Mutations in a minibinder against a fungal glutathione transferase

The target was a glutathione transferase from Agaricales, possibly a single domain of it. Its binding site combined a largely hydrophobic helical patch with loops bearing aromatic, polar and basic side chains.

Target sequence: MVLKLYGNPISIATKRVAVVLHEKKIPSKSPKFWSSNLSDKFPTFYLSSTEHKRKPGELYDDDGFILYESRAIARYLEAKYPNQGPKLAPSPSDVKATALFEQAASVELSDFDPFASKAAYEAIINPVLFGMKKDQAAYDQAIATLSTKLDVYERILSKQKFLAGDEITLADLFHLSYGELLAAGGSDLLSSKGPNVARWWKDVSSRASWQAVKDSIPTSL

Starting binder, 65 residues in three helices: MLARFDEPAERIVRRMVRNLAKMYKDGGISEEELVNLFFFFADDEGYDEDQMEEVLELLKEEVKK

This is the structural model for those sequences.
Amino acid sequence: MVLKLYGNPISIATKRVAVVLHEKKIPSKSPKFWSSNLSDKFPTFYLSSTEHKRKPGELYDDDGFILYESRAIARYLEAKYPNQGPKLAPSPSDVKATALFEQAASVELSDFDPFASKAAYEAIINPVLFGMKKDQAAYDQAIATLSTKLDVYERILSKQKFLAGDEITLADLFHLSYGELLAAGGSDLLSSKGPNVARWWKDVSSRASWQAVKDSIPTSL
Amino acid sequence: MLARFDEPAERIVRRMVRNLAKMYKDGGISEEELVNLFFFFADDEGYDEDQMEEVLELLKEEVKK
């Protein structure tokens, strides 16, 4: 039995986990929750034997452990498979490296995610899902705020290759889903902000793990 | 009235359902695209199984109108 990642193939949060599964070379299944016939979907949608109601973005480990929150799942996978694929977090015993990693992850959560997501919602998600016109003022404000936050990124990345140091970590990978949506929504901010942010974004977004899942998560990795 | 949603959430759900069904019926998206967009919304909102089933039934009804 292999790990199961439940979520739709275009989910932002589910892709955050799928990238890590690919990086760590972890065998996994991402079962489709639906078929091409809408009426067939419910009988086969939830094949679990548990009484827990499944939500998109949940990981089901092969021993019955269930975890949600994509950023927590990513850490769990790195801790469980520390010697497969690249090392994506420092050893827990390295207190200072762990602190710098958690600092970088906190920066992603507090200074990138809220503003990148707001811009993506205004430019893509709200128009596509709800037929709304883009709120240009809200979009412009989100981009301006994100640009200010990225001034700090530019300074950090002028001194080190990645956000937590000279090795890539989960903290860098956490930017991929919303960062890609920024570009799809028409912003060149990550590629034009400055030479260090542009270099960093190119390095992170060009990884084979991201290319394999960025458009749609395959049913097997 | 939806059993698993409060009134503000129900309004958002019904708007999404109407818009996606219209795009599909007008030939602007395929059935696969419709289903992917529905589950994108459900995932982003954190719907449980019961909520997803209720909204999916609404979508099926709207598509048939």

All structures and all changes in binding were computed, and none was checked by experiment. Each candidate was made from the baseline, the best design up to that point, and compared with it.

1. M16I/E31R/D48A/E49Q was predicted to impair binding and gave no reliable pose. In the starting design, Met16 lay against target Leu129 and Phe130, Glu31 hydrogen-bonded to the target backbone at Asn37 and Leu38, Glu49 touched target Lys53, and Asp48 had no steady partner. Arginine cannot accept hydrogen bonds as glutamate does, which may have contributed.

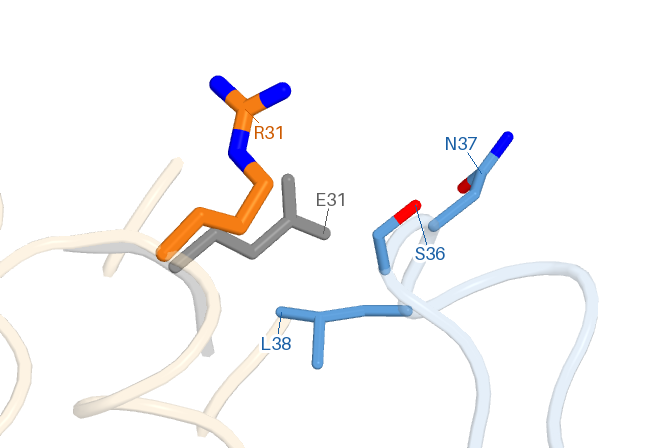
E31R, overlaid on the earlier pose near target Ser36, Asn37 and Leu38, with the old side chain gray, the new one orange and target residues blue. In every panel, a dashed line is a polar contact in that particular model; only those that persist from model to model count as bonds in the text.

2. With D43M/E49W, predicted affinity fell, and the binder could not be placed with confidence. Asp43 in binder helix 2 had hydrogen-bonded to target Ser11, a role for which methionine is poorly suited. Tryptophan in helix 3 also removed a negative charge beside target Lys53.

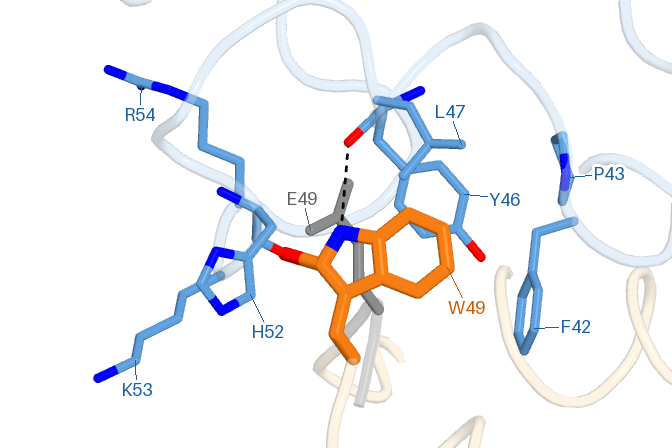
E49W with target Tyr46, Lys53 and Arg54.

3. The predicted effect of D43Y/E49D was negative, and the pose was uncertain. Binder position 49 kept its charge this time, suggesting that tyrosine fitted poorly by target Ser11 and Pro56, although the shorter Asp49 could also have mattered.

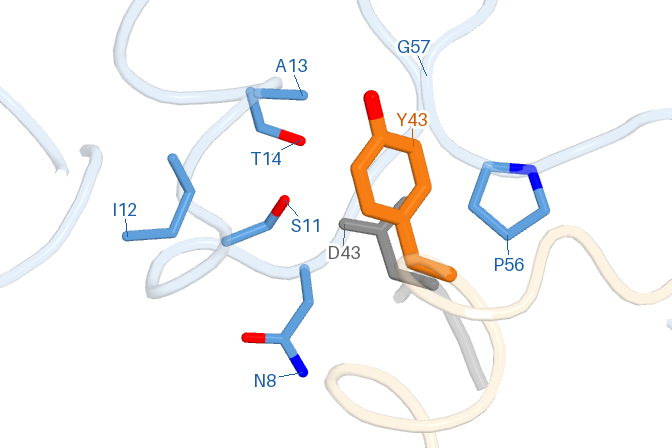
D43Y with target Asn8, Ser11 and Pro56.

4. V35L/N36I weakened the modelled interaction, leaving no dependable placement. In binder helix 2, Val35 had rested on target Trp34 and Leu38, and Asn36 on target Pro9 and Ile10. Both replacements added nonpolar surface, so shape may have counted for more than hydrophobicity here.

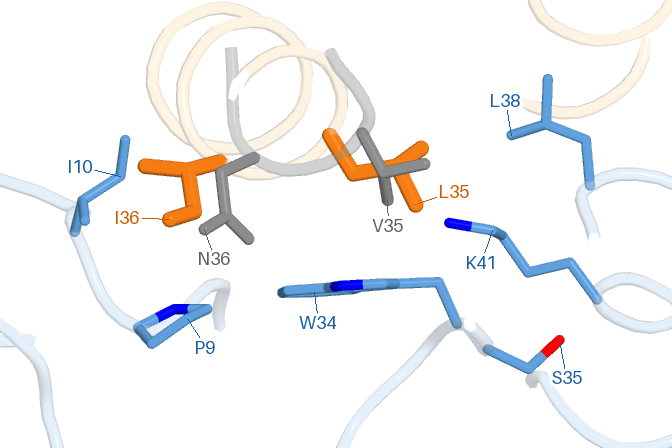
V35L/N36I, overlaid on the earlier pose near target Pro9, Ile10, Trp34 and Leu38.

5. E31A/L37M/E57V/K60S lowered predicted affinity, and no clear binding mode emerged. Alanine removed the hydrogen-bonding carboxylate of binder Glu31, methionine replaced a leucine lying on target Val128 and Leu129, and serine shortened a side chain that had reached target Leu38. Binder Glu57 had made no lasting contact.

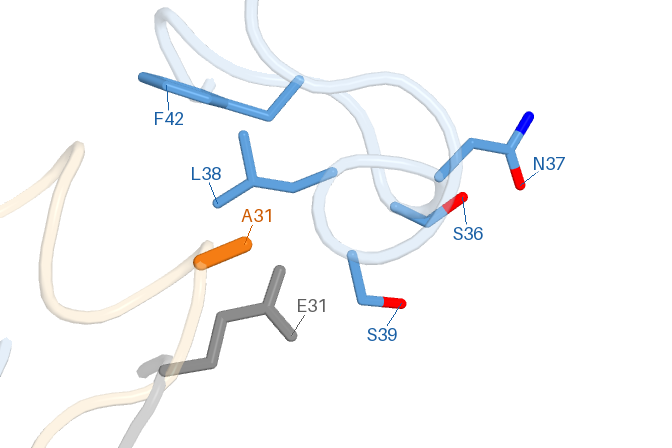
E31A with target Ser36, Asn37 and Leu38.

6. M23N/F39L was predicted to improve binding and became the baseline. Leu39 in binder helix 2 retained the phenylalanine's packing against target Asn8 and Trp34, but not its backbone hydrogen bond to Asn8. Binder position 23 only grazed target Val128 before and after, and binder Leu20 lost its packing against target Leu129. These contacts did not explain the gain.

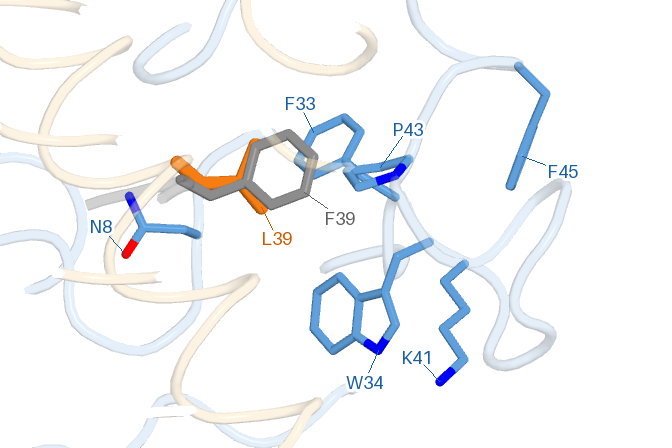
F39L with target Asn8, Phe33 and Trp34.

7. For L20K/D50E, predicted affinity fell sharply, with no trustworthy pose. Binder Leu20 had only brushed target Val128 and Leu129, as Asp50 had target Lys53. Placing a charge beside the hydrophobic patch, or disturbing the binder's own core, may have cost more than these light contacts implied.

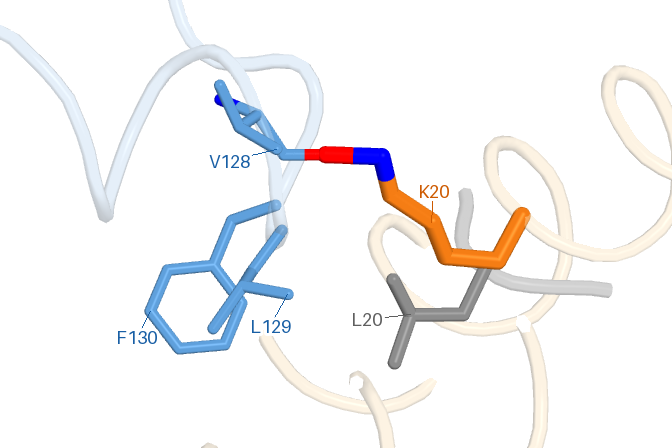
L20K with target Val128, Leu129 and Phe130.

8. I12F/E31N made the modelled interaction much weaker and left the pose unresolved. Ile12 in binder helix 1 had contacted target Phe130, and Glu31 in helix 2 had contacted target Ser36. Either the added bulk or the lost charge could have been responsible.

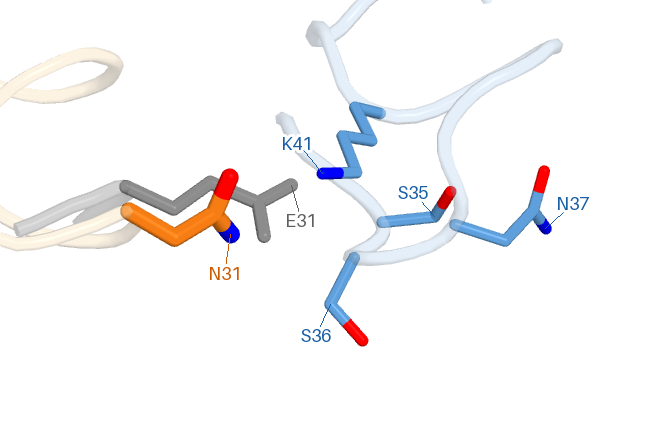
E31N, overlaid on the earlier pose near target Ser35, Ser36 and Asn37.

9. N19D/K60I had a strongly negative predicted effect, without a reliable complex. Asn19 in binder helix 1 had hydrogen-bonded to the backbone of target Val128 and Leu129, whereas Lys60 scarcely reached target Leu38 and Ser39. Aspartate lacks the amide's hydrogen-bond donor and would probably be repelled by backbone carbonyls.

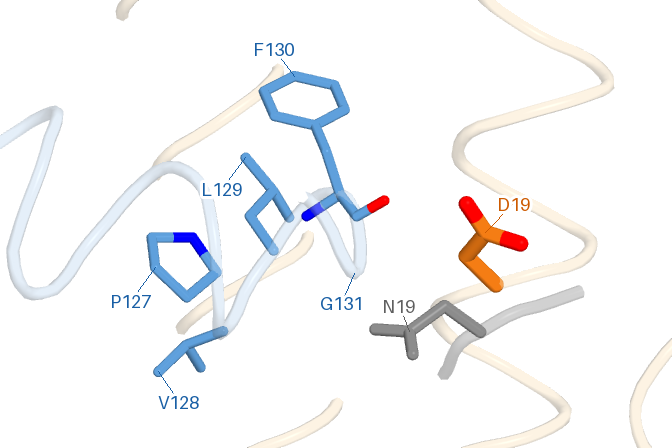
N19D with target Val128, Leu129 and Phe130.

10. M16Q/E31K/F41Y/E53D was predicted to impair binding severely, and placement was uncertain. Binder Met16 had contacted target Phe130, and Phe41 both Leu129 and Phe130, so their replacements plausibly brought polar groups against a nonpolar surface. The candidate also reversed a charge beside target Ser36 and shortened a side chain near target Thr44.

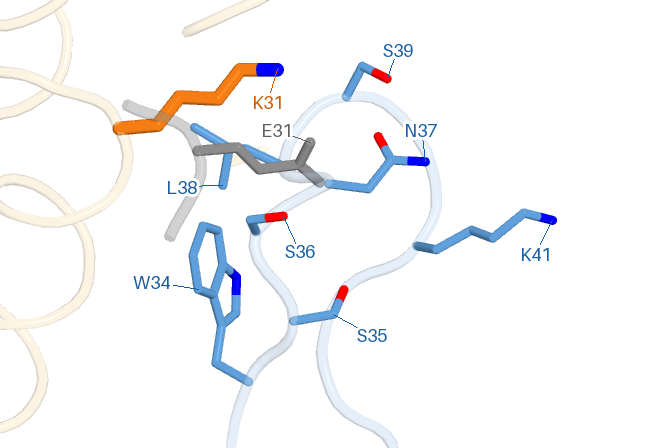
E31K with target Ser36, Asn37 and Lys41.

11. With N19H/K60R, predicted affinity rose, and both mutations were carried forward. Binder His19 kept the hydrogen bond to the backbone of target Val128, lost that to Leu129, and extended its packing from Leu129 and Phe130 to Gly131. Binder Arg60 settled against target Phe42, while Glu49 gained a hydrogen bond to the backbone of target Arg54 and Asp50 packed against target Lys53. These additions apparently outweighed binder Arg4 approaching the like-charged Lys53.

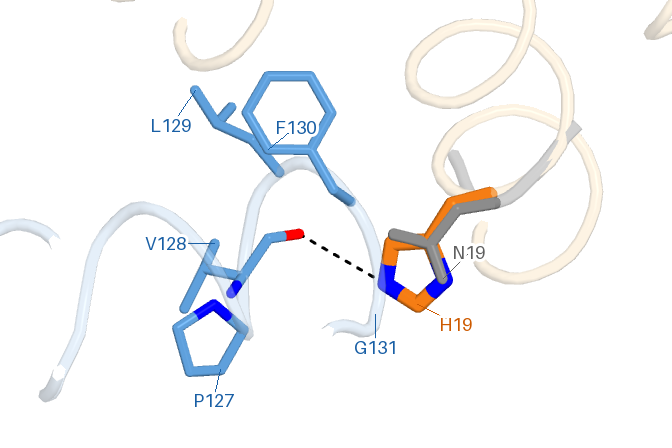
N19H with target Val128, Leu129, Phe130 and Gly131.

12. The modelled interaction became far weaker with R15E/V35I/D43E/R60V. Binder Arg15 had hydrogen-bonded to the backbone of target Phe130 and lain against Phe130 and Met132, whereas Glu15 hardly touched Phe130. Binder Ile35 added a contact with target Phe42, Val60 kept one, and Glu43 hydrogen-bonded to target Asn8 and Thr14 as well as Ser11. The extra bonds did not rescue the candidate; losing Arg15 was a plausible cause, though it was not tested alone.

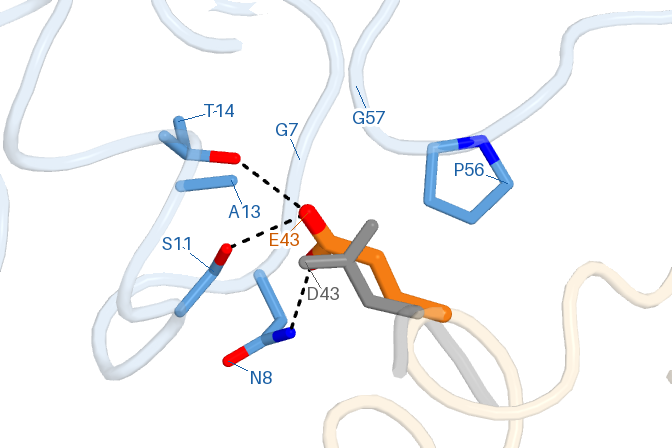
D43E with target Asn8, Ser11 and Thr14.

13. H19N/R60I reduced predicted affinity. Binder Asn19 recovered its earlier hydrogen bonds but lost target Gly131, and position 60 moved from target Phe42 to Leu38. The contacts gained by binder Glu49 and Asp50 disappeared. Still, this candidate held a pose and differed from candidate 9 only at position 19, implicating Asp19 in that earlier loss.

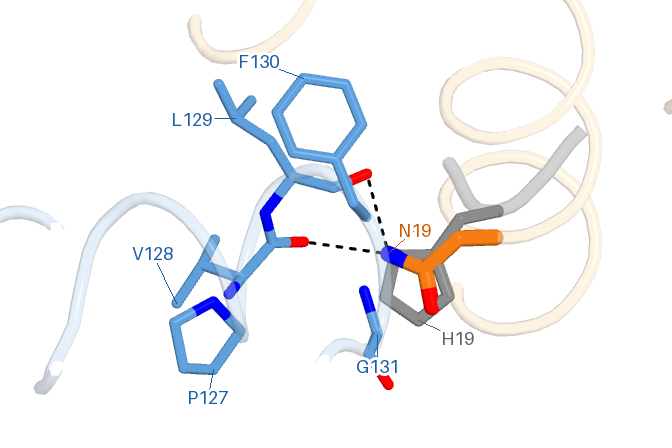
H19N with target Val128, Leu129 and Gly131.

14. The predicted effect of H19R/L59M was strongly negative, with no credible pose. Arginine may have been too long for the space that binder His19 occupied along target Val128 to Gly131. Leu59 in helix 3 had no steady target contact, but its mutation could have affected the binder's fold.

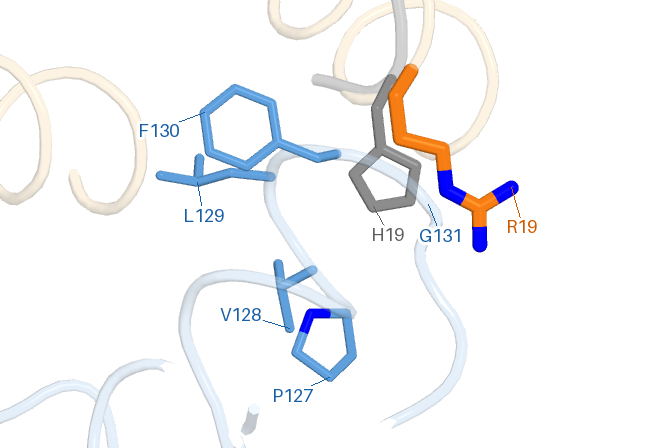
H19R with target Pro127 through Gly131.

15. I12K/D44L/L56M/R60L was predicted to improve binding greatly and became the baseline. Binder Leu44 traded the aspartate's hydrogen bond to target Tyr121 for packing against Tyr121 and Ile125, plausibly a better match for this hydrophobic helix. Binder Met56 and Leu60 shifted from target Phe42 to Trp34 and Leu38, respectively, while Lys12 maintained contact with target Phe130. Binder Met16, Asn23 and Leu34 gained target Leu129, Leu221 and Leu38, respectively. Contacts with target Met132 and Pro9 were lost, as was the like-charge pairing at target Lys53. No single mutation could be credited.

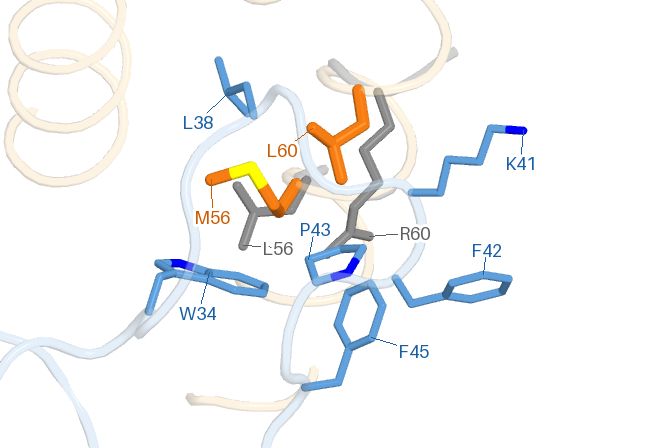
L56M/R60L with target Trp34, Leu38 and Phe42.

Candidate 15 was the best overall. It carried I12K/N19H/M23N/F39L/D44L/L56M/K60L relative to the start, and its predicted interface was confident and much stronger.

Final sequence: MLARFDEPAERKVRRMVRHLAKNYKDGGISEEELVNLFLFFADLEGYDEDQMEEVMELLLEEVKK

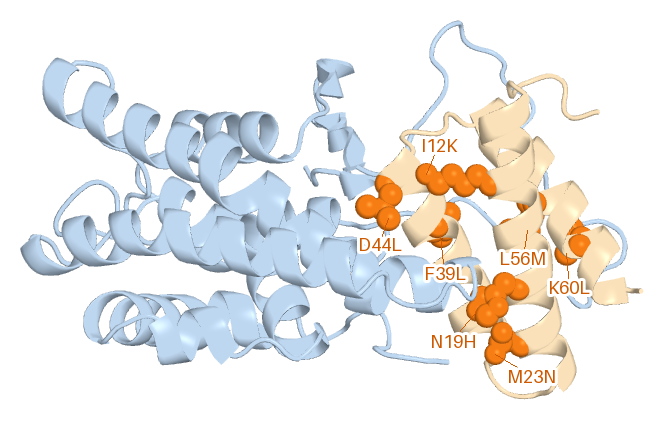
The final complex, with the target pale blue, the binder pale orange and side chains that differ from the start as orange spheres.

The predictions favored covering the target's helical patch, from Tyr121 to Phe130, with nonpolar side chains at binder positions 16, 37, 40, 41 and 44. At its edge, they favored the hydrogen-bond donors Arg15 and His19 facing the target backbone. Binder Leu39, Met52, Met56 and Leu60 supplied aliphatic packing for target Phe33, Trp34 and Leu38. Acidic binder residues suited the polar sites: Glu31 at the backbone of target Leu38, Asp43 at target Ser11, and Glu49 and Asp50 in salt bridges with target Arg54 and Lys53.

The predictions disfavored aspartate at binder position 19. Less certainly, because mutations came in groups, they also disfavored arginine there, glutamate at 15, lysine at 20, more polar side chains at 16 and 41, and replacing Glu31 or Asp43.